# Minibinder mutants against UPF0734 protein DDB_G0273871/DDB_G0273177

The target is UPF0734 protein DDB_G0273871/DDB_G0273177.

Target sequence: MDSCDYKSYAQALDLVNDKELIEEYKKYHKNVWKEVNEALCSIGIKKMKIFLLGTHLFMYYEARADFDPKIDFQKYTELTPKANEWDNLMRKFQQKISDIPENQLGEWWSPMDLVYDLDWFKQQQ

Starting binder sequence: SLAEILFLTILITQAQGLIVENKADLAKAIAKLEKYKNDKSDDGKAKRRKWRQQKKNAEAQIQKQQDRVARQTVRLQAVIAQ

The two are predicted to dock like this:
Amino acid sequence: MDSCDYKSYAQALDLVNDKELIEEYKKYHKNVWKEVNEALCSIGIKKMKIFLLGTHLFMYYEARADFDPKIDFQKYTELTPKANEWDNLMRKFQQKISDIPENQLGEWWSPMDLVYDLDWFKQQQ
Amino acid sequence: SLAEILFLTILITQAQGLIVENKADLAKAIAKLEKYKNDKSDDGKAKRRKWRQQKKNAEAQIQKQQDRVARQTVRLQAVIAQ
Repeated sequence: MDSCDYKSYAQALDLVNDKELIEEYKKYHKNVWKEVNEALCSIGIKKMKIFLLGTHLFMYYEARADFDPKIDFQKYTELTPKANEWDNLMRKFQQKISDIPENQLGEWWSPMDLVYDLDWFKQQQ
Repeated sequence: SLAEILFLTILITQAQGLIVENKADLAKAIAKLEKYKNDKSDDGKAKRRKWRQQKKNAEAQIQKQQDRVARQTVRLQAVIAQ
């Protein structure tokens, strides 16, 4: 069976500009709680990476084509008390991107447009 | 089922505890903002920026957890009614 049912997603978020909080955020993500990892996999996320530049986070992930970030990330936080606890803990570190209109922001992570995919070329071959 | 009732009760209880925790964090942020309200130094400005963000974050989480309590309470009532 082919795997063309998966889509790429990207979302952005900022960290509070406080050196100690930034380092603590990075430490938490070096050993994410098992229950959080399991919950993320269970909602259909196949791959996820979070990158940091200064105070700017970029999250790239791959999930099923019918994945809905608003619905499925909320579902993830309701699968186990640990996922809710993790989500609550993250509020300490995070802030919304300040240079984007409020009606284009997500709850925390803001969706990003996919503007180029090399596979668009390859599919035409 | 009894397992589903227990699970939903745990989720609701945890969310209620997180509301209390975030209300305490909100009060702390408000107190910090008062502490630095007249500090015109660069440090004072940075502290106010930090604690305004912490205030916003606590407020958002209180609302999120309140919505969760409401949502999970409806689910619990439905399970009990079966």

All structures and outcomes here are predictions from a structural model, plausible but not checked by experiment.

## 1. Asp25Arg + Gln54Glu + Asn57Asp

Asp25Arg + Gln54Glu + Asn57Asp greatly underperforms the starting design in silico. Originally, the binder's Asp25 forms a salt bridge with target Arg91, while Gln54 hydrogen-bonds to the target backbone at Lys92, and Asn57 does so at Arg91 and Gln94. The mutant cannot be placed reliably. Arg25 may repel Arg91, and the new carboxylates cannot donate hydrogen bonds as the amides do. The starting sequence remains the working design.

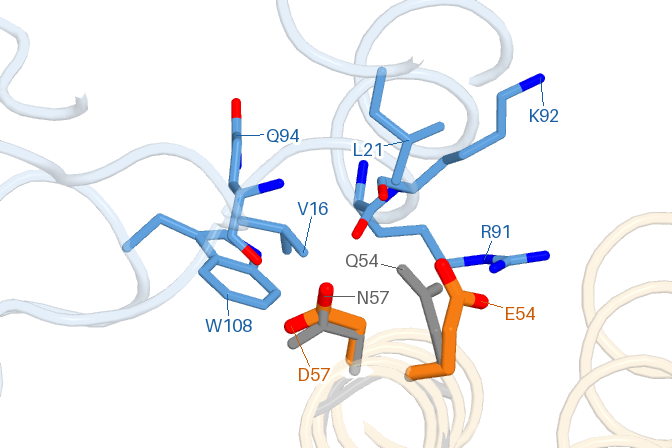
Asn57Asp and Gln54Glu laid onto the earlier pose, with old side chains in gray, new ones in orange, and target residues including Arg91, Lys92 and Gln94 in blue. Each close-up shows one of several predicted models, with close polar atoms joined by dashes; the text counts only contacts that most of the models share.

## 2. Phe7Ile + Gln54Ser

In silico, Phe7Ile + Gln54Ser underperforms the working design by a wide margin and is dropped. Binder Phe7 only grazes target Glu78, Leu79 and Pro81, whereas Gln54 bonds to the Lys92 backbone. Serine may be too short to reach that part of the target, but the mutant's position is uncertain and either mutation could be responsible.

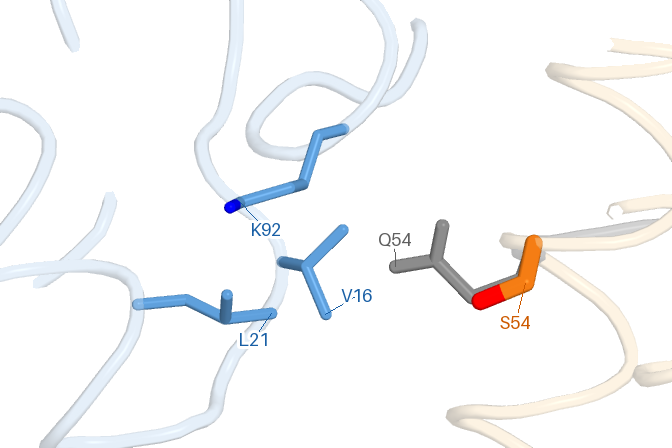
Gln54Ser superimposed on the earlier pose, beside target Val16, Leu21 and Lys92.

## 3. Asn57Ser

Asn57Ser on its own underperforms in silico and is not kept. The binder's asparagine hydrogen-bonds to the backbone of target Arg91 and Gln94 and rests against Arg91 and Trp108. With serine, the model finds no dependable arrangement of the complex. A short hydroxyl side chain probably cannot span the backbone groups that the amide bridges.

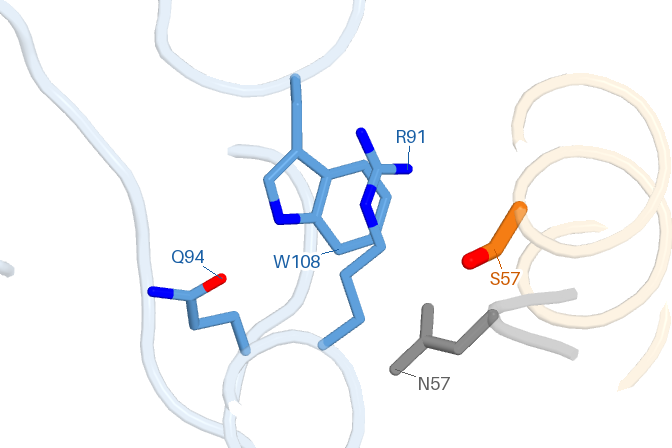
Asn57Ser with target Arg91, Gln94 and Trp108.

## 4. Phe7Trp

Phe7Trp performs about level with the working design in silico, so Phe7 stays. Where phenylalanine makes only glancing contact, the larger indole lies against target Thr80 and Pro81, and binder Leu18 picks up target Asn84. The added packing brings no clear benefit, for reasons the contacts do not reveal.

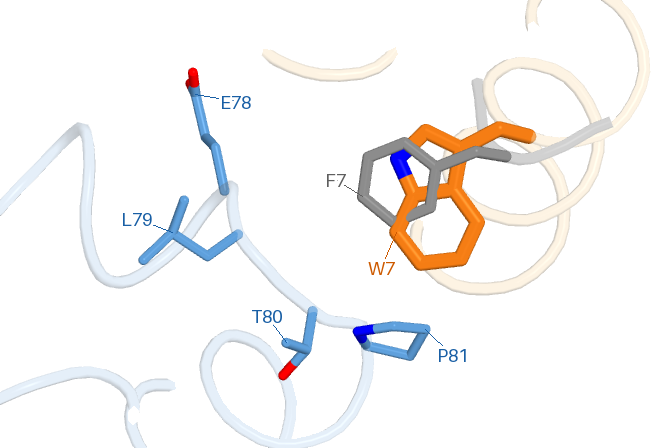
Phe7Trp next to target Glu78, Leu79, Thr80 and Pro81.

## 5. Leu11Ile + Asn22Tyr + Lys50Gln

The mutant Leu11Ile + Asn22Tyr + Lys50Gln underperforms severely in silico and is set aside. In the working design, Leu11 sits on target Pro81, Asn22 hydrogen-bonds to target Asn88 and Arg91, and Lys50 pairs with target Asp18. No trustworthy complex emerges for the mutant. Glutamine gives up the charge needed for the salt bridge, tyrosine may crowd a small polar site, and isoleucine may fit the proline less well.

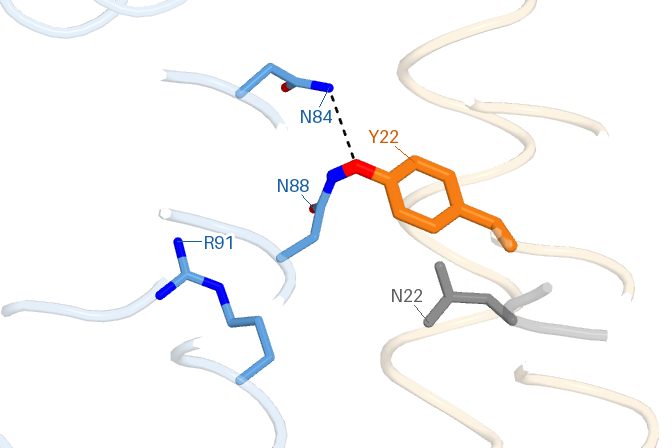
Asn22Tyr near target Asn84, Asn88 and Arg91.

## 6. Gln54Tyr + Gln61His + Gln65Thr

With Gln54Tyr + Gln61His + Gln65Thr, the binder heavily underperforms in silico, and the glutamines stay. Gln54 bonds to the target's Lys92 backbone, Gln61 lies along its Asn88 and Arg91, and Gln65 hydrogen-bonds to its Asn84. How the mutant docks is unresolved. Rigid rings may fit poorly in place of flexible chains, and threonine is probably too short to reach Asn84.

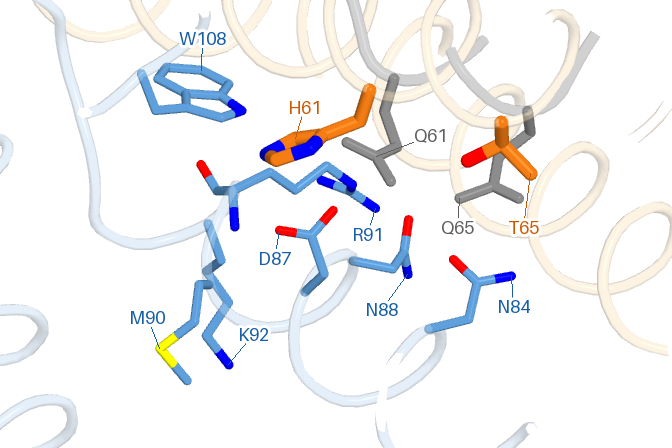
Gln61His and Gln65Thr overlaid on the earlier pose, among target residues including Asn84, Asn88 and Arg91.

## 7. Phe7Lys + Asp25Tyr + Arg71His

Phe7Lys + Asp25Tyr + Arg71His underperforms in silico, leaving the working design unchanged. The mutations remove the charges that pair binder Asp25 with target Arg91 and binder Arg71 with target Glu78, and replace the lightly engaged Phe7. Lost charge pairing is a plausible cause, although the mutant's placement is too uncertain to show new contacts.

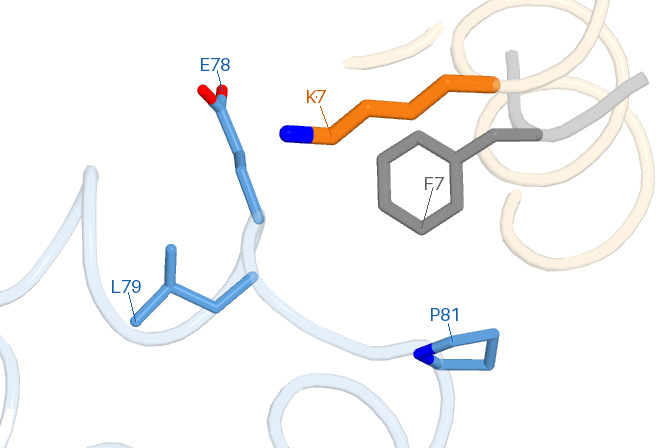
Phe7Lys alongside target Glu78, Leu79 and Pro81.

## 8. Asn57Val + Gln65Thr

Together, Asn57Val + Gln65Thr underperform sharply in silico, and neither is retained. Valine has no polar group to replace the bonds from binder Asn57 to the target backbone, and threonine may lose the bond from Gln65 to target Asn84. Both are also β-branched, which helices tend to disfavor. These remain inferences, since the model settles on no convincing complex.

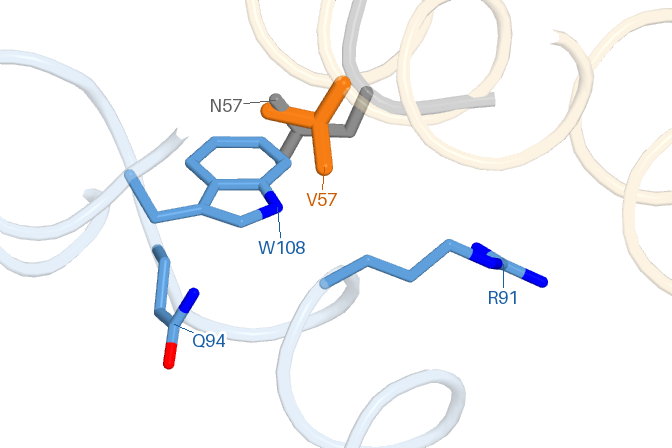
Asn57Val mapped onto the earlier pose, with target Arg91, Gln94 and Trp108.

## 9. Gln14Ser + Arg68Lys

Gln14Ser + Arg68Lys outperforms in silico and becomes the working design. Like the arginine, binder Lys68 hydrogen-bonds to target Thr77, pairs with Glu78 and touches Asn84, but it loses the backbone bond and packing at Thr77. Binder Ser14 gives up the glutamine's hydrogen bonds to target Pro81 and Asn84 and only brushes Pro81 and Glu85.

Elsewhere, binder Leu18 gains contact with target Asn84 and Glu85, while Lys64 stops packing against target Glu107. The smaller side chains may let the first helix settle closer, though neither mutation is tested alone.

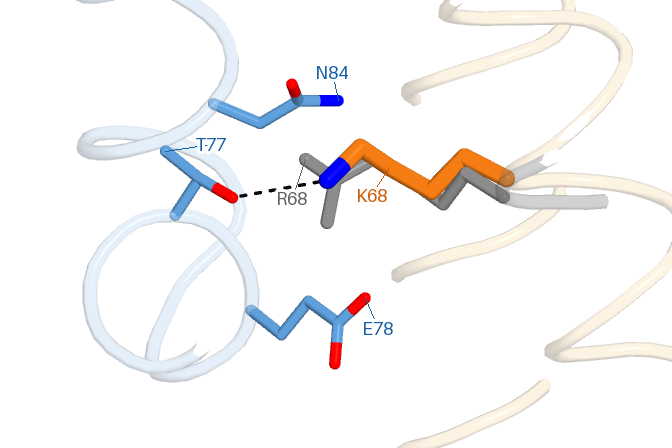
Arg68Lys with target Thr77, Glu78 and Asn84.

## 10. Asn57Phe + Gln61Asn + Arg71Val

Against the new working design, Asn57Phe + Gln61Asn + Arg71Val underperforms in silico and is discarded. Binder Phe57 lies against target Gln94, Gln95 and Trp108 but cannot make the asparagine's backbone hydrogen bonds. The shorter Asn61 keeps target Arg91 and loses Asn88, and Val71 forfeits the salt bridge to target Glu78. Binder Lys50 also loses its packing with target Asp18. The added aromatic surface apparently does not make up for these losses.

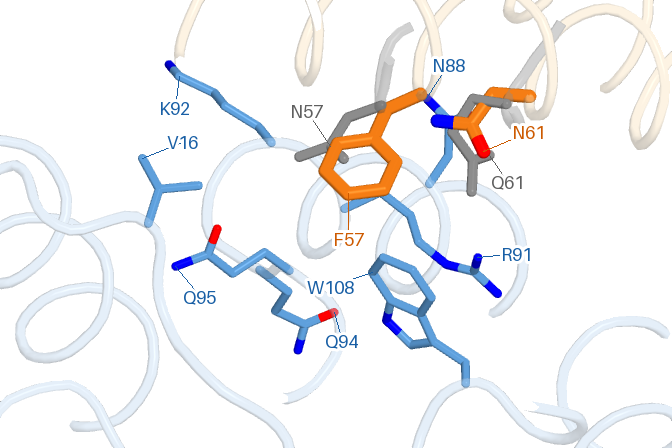
Asn57Phe and Gln61Asn amid target residues including Asn88, Arg91, Gln94, Gln95 and Trp108.

## 11. Glu21Gln + Asn22Arg

Glu21Gln + Asn22Arg underperforms by a large margin in silico and goes no further. In the working design, Glu21 sits at the fringe of target Asn88 and Lys92, and Asn22 hydrogen-bonds to Asn88. The mutant has no well-defined placement. Removing an acid and adding a long cation probably suits this region poorly, given the target's nearby Arg91 and Lys92.

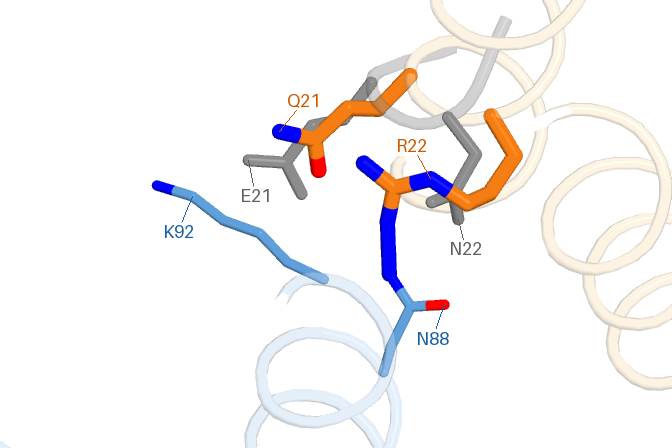
Glu21Gln and Asn22Arg beside target Asn88 and Lys92.

## 12. Lys68Tyr

The single mutation Lys68Tyr greatly outperforms the working design in silico and is carried forward. Binder Tyr68 gives up the lysine's salt bridge to target Glu78, but it hydrogen-bonds to the Thr77 backbone and lies across Thr77, Glu78 and Asn84. A broad ring with a polar tip seems to suit this patch better than a flexible charge.

Nearby, binder Leu11 and Gln72 gain packing against target Glu78, and Arg71 trades its Glu78 salt bridge for contact with target Gln74. Binder Gln61 no longer packs against target Asn88.

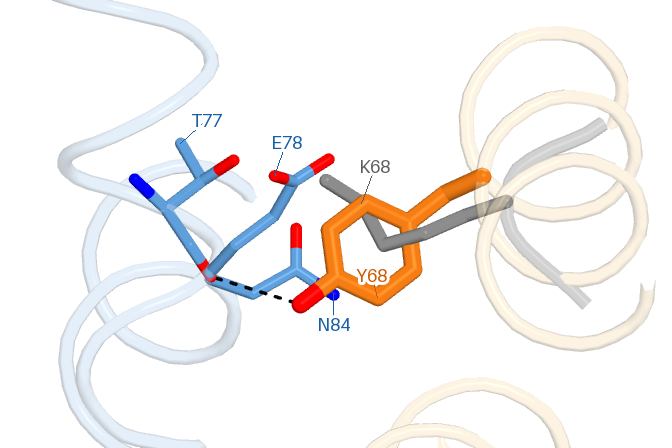
Lys68Tyr with target Thr77, Glu78 and Asn84.

## 13. Gln53Leu + Asn57Gln + Gln72Arg

In silico, Gln53Leu + Asn57Gln + Gln72Arg underperforms drastically, so it is not adopted. Binder Leu53 keeps the contact with target Gln95, and Arg72 turns a hydrogen bond to target Glu78 into a salt bridge. Gln57 still reaches the target's Trp108 and Gln94 backbone but loses the Arg91 backbone. Binder Lys50 and Arg71 lose packing with target Asp18 and Gln74, respectively, and binder Arg75 loses its salt bridge to Glu78.

The extra methylene at 57 may misalign the amide, while Arg72 may simply displace a neighboring arginine from the same acid.

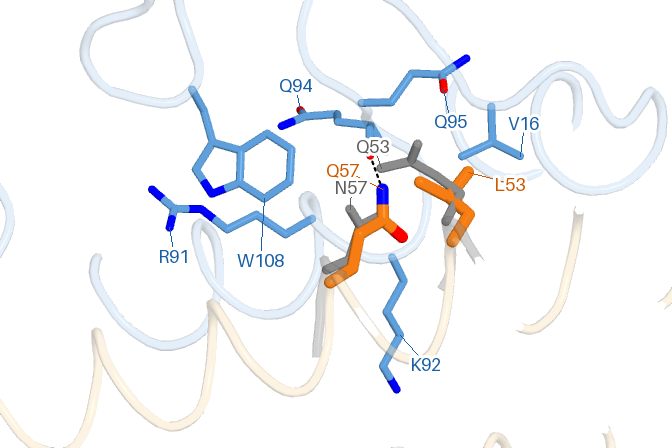
Asn57Gln and Gln53Leu near target residues including Arg91, Gln94, Gln95 and Trp108.

## 14. Ile10Ala + Tyr68His + Gln72Leu

Ile10Ala + Tyr68His + Gln72Leu underperforms in silico, and the working design stands. Binder Ala10 scarcely reaches target Pro81, where isoleucine rests. His68 preserves the tyrosine's packing partners but not its bond to the target's Thr77 backbone, and Leu72 touches target Glu78 without hydrogen-bonding. These losses appear to outweigh a new contact from binder Leu11 to target Thr80 and the return of Arg71's salt bridge.

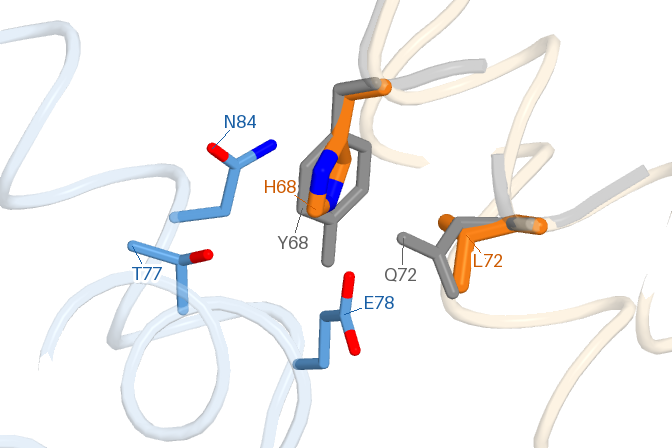
Tyr68His and Gln72Leu next to target Thr77, Glu78 and Asn84.

## 15. Asn22His + Gln72Met

The pair Asn22His + Gln72Met underperforms in silico and is dropped. Binder His22 keeps the hydrogen bond to target Asn88, while Met72 retains only packing against target Glu78. Binder Leu11 shifts from target Glu78 to Thr80, Lys64 meets target Arg91, and Arg71 regains its salt bridge. Leu18 and Lys50 lose packing with target Asn84 and Asp18, respectively. As with Leu72, the missing hydrogen bond may matter, but it is not isolated.

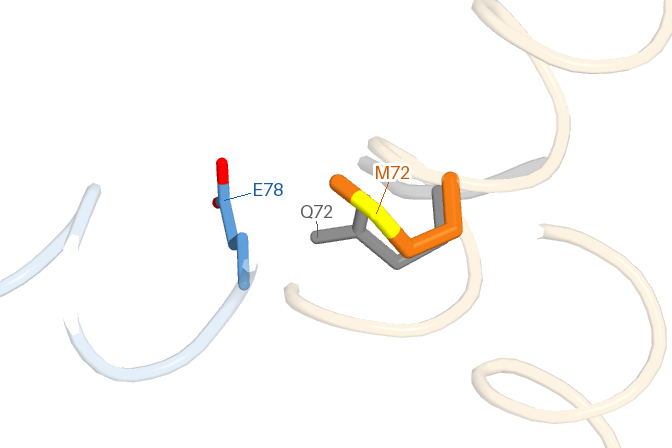
Gln72Met beside target Glu78.

## 16. Phe7His + Gln54Leu + Gln61Leu

Phe7His + Gln54Leu + Gln61Leu outperforms in silico, and all three mutations enter the working design. Binder His7 keeps the contact that Phe7 by now makes with target Leu79 and adds a hydrogen bond to the Glu78 backbone. Gln54 is only loosely engaged at this stage, whereas Leu54 nestles against target Val16 and Leu21. Leu61 exchanges a hydrogen bond to target Asn88 for packing and stays against Arg91.

Binder Glu21 and Asp25 also gain salt bridges to target Lys92, while Asn57 loses target Trp108. Leucine plausibly suits the aliphatic surfaces here, but the credit cannot be divided among the mutations.

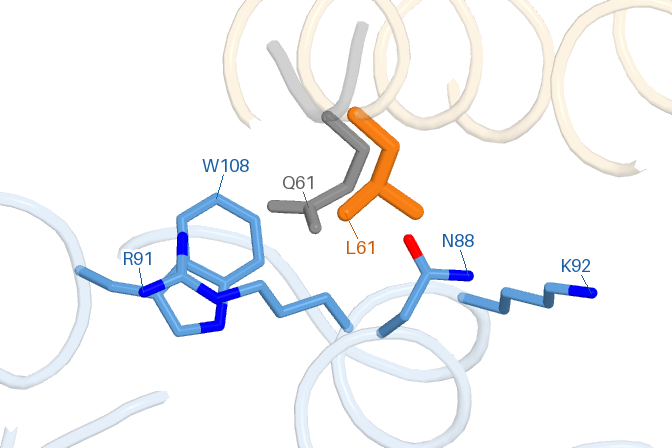
Gln61Leu with target Asn88, Arg91, Lys92 and Trp108.

## 17. Leu11Val + Gln53Gly

Leu11Val + Gln53Gly underperforms the working design in silico and is not kept. Binder Leu11 spans target Glu78, Thr80 and Pro81, but valine reaches only Pro81. Gly53 has no side chain to meet target Gln95 and may loosen the second helix. Binder Asn57 also loses a bond to the target's Lys92 backbone, and Arg71 loses target Gln74. Reduced coverage of the target is a likely cause.

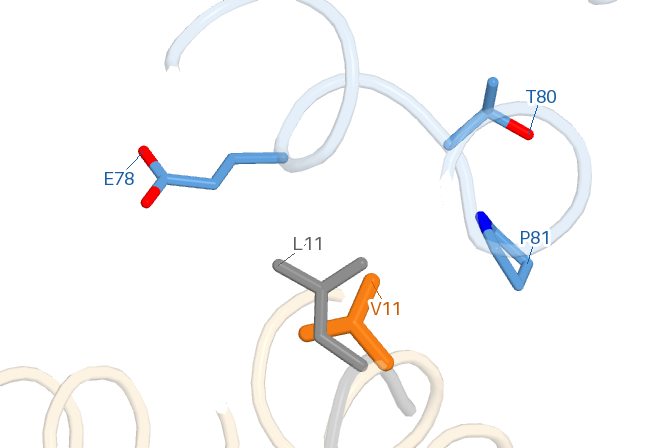
Leu11Val near target Glu78, Thr80 and Pro81.

## The best design

The best design overall is mutant 16, which carries Phe7His + Gln14Ser + Gln54Leu + Gln61Leu + Arg68Tyr relative to the start. It far outperforms the starting design in silico, and its interface is predicted with confidence.

Final sequence: SLAEILHLTILITSAQGLIVENKADLAKAIAKLEKYKNDKSDDGKAKRRKWRQLKKNAEALIQKQQDYVARQTVRLQAVIAQ

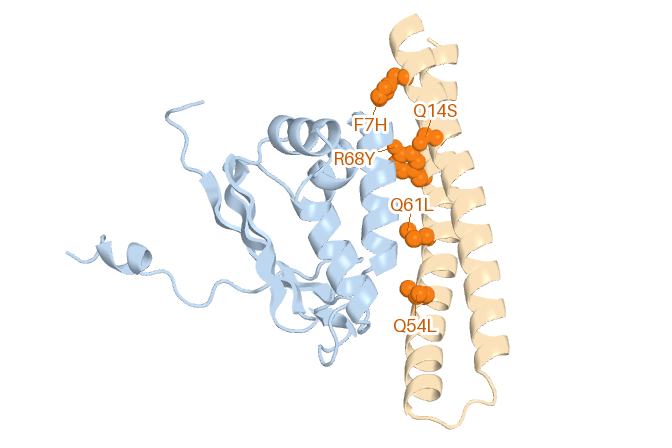
The whole final complex, with the target in pale blue, the binder in pale orange and side chains that differ from the start as orange spheres.

## What this target wants from a binder

The clearest preferences, each backed by a single mutation, lie on the binder's second helix. The predictions favor asparagine at 57, where its amide bonds to the target backbone at Arg91, Lys92 and Gln94. Every mutant replacing it underperforms, though only serine is tested alone. At 68 they favor tyrosine, which covers target Thr77, Glu78 and Asn84 and bonds to the Thr77 backbone.

The other preferences rest mostly on combined mutations and modelled contacts. The predictions favor aliphatic binder side chains with enough reach: Ile10 and Leu11 around target Pro81, Leu18 and Leu61 along the target helix bearing Asn88, and Leu54 against target Val16 and Leu21. The binder's His7 and small Ser14 add hydrogen bonds to target Glu78 and Glu85, respectively.

Charges in the favored design complement the target's. Binder Glu21 and Asp25 face Lys92, Lys50 faces Asp18, and Arg71 and Arg75 face Glu78. Neutral binder amides supply further hydrogen bonds, from Asn22 to Asn88, Gln65 to Asn84 and Asn88, and Gln72 to Glu78.

The predictions disfavor mutants that put arginine or tyrosine at binder positions 22 or 25, shorten the side chains at 10, 11, 53 or 65, or replace Gln72. An added contact does not ensure a predicted gain, since Trp7 adds packing without benefit and the salt bridge from Arg72 comes in a mutant that fares far worse.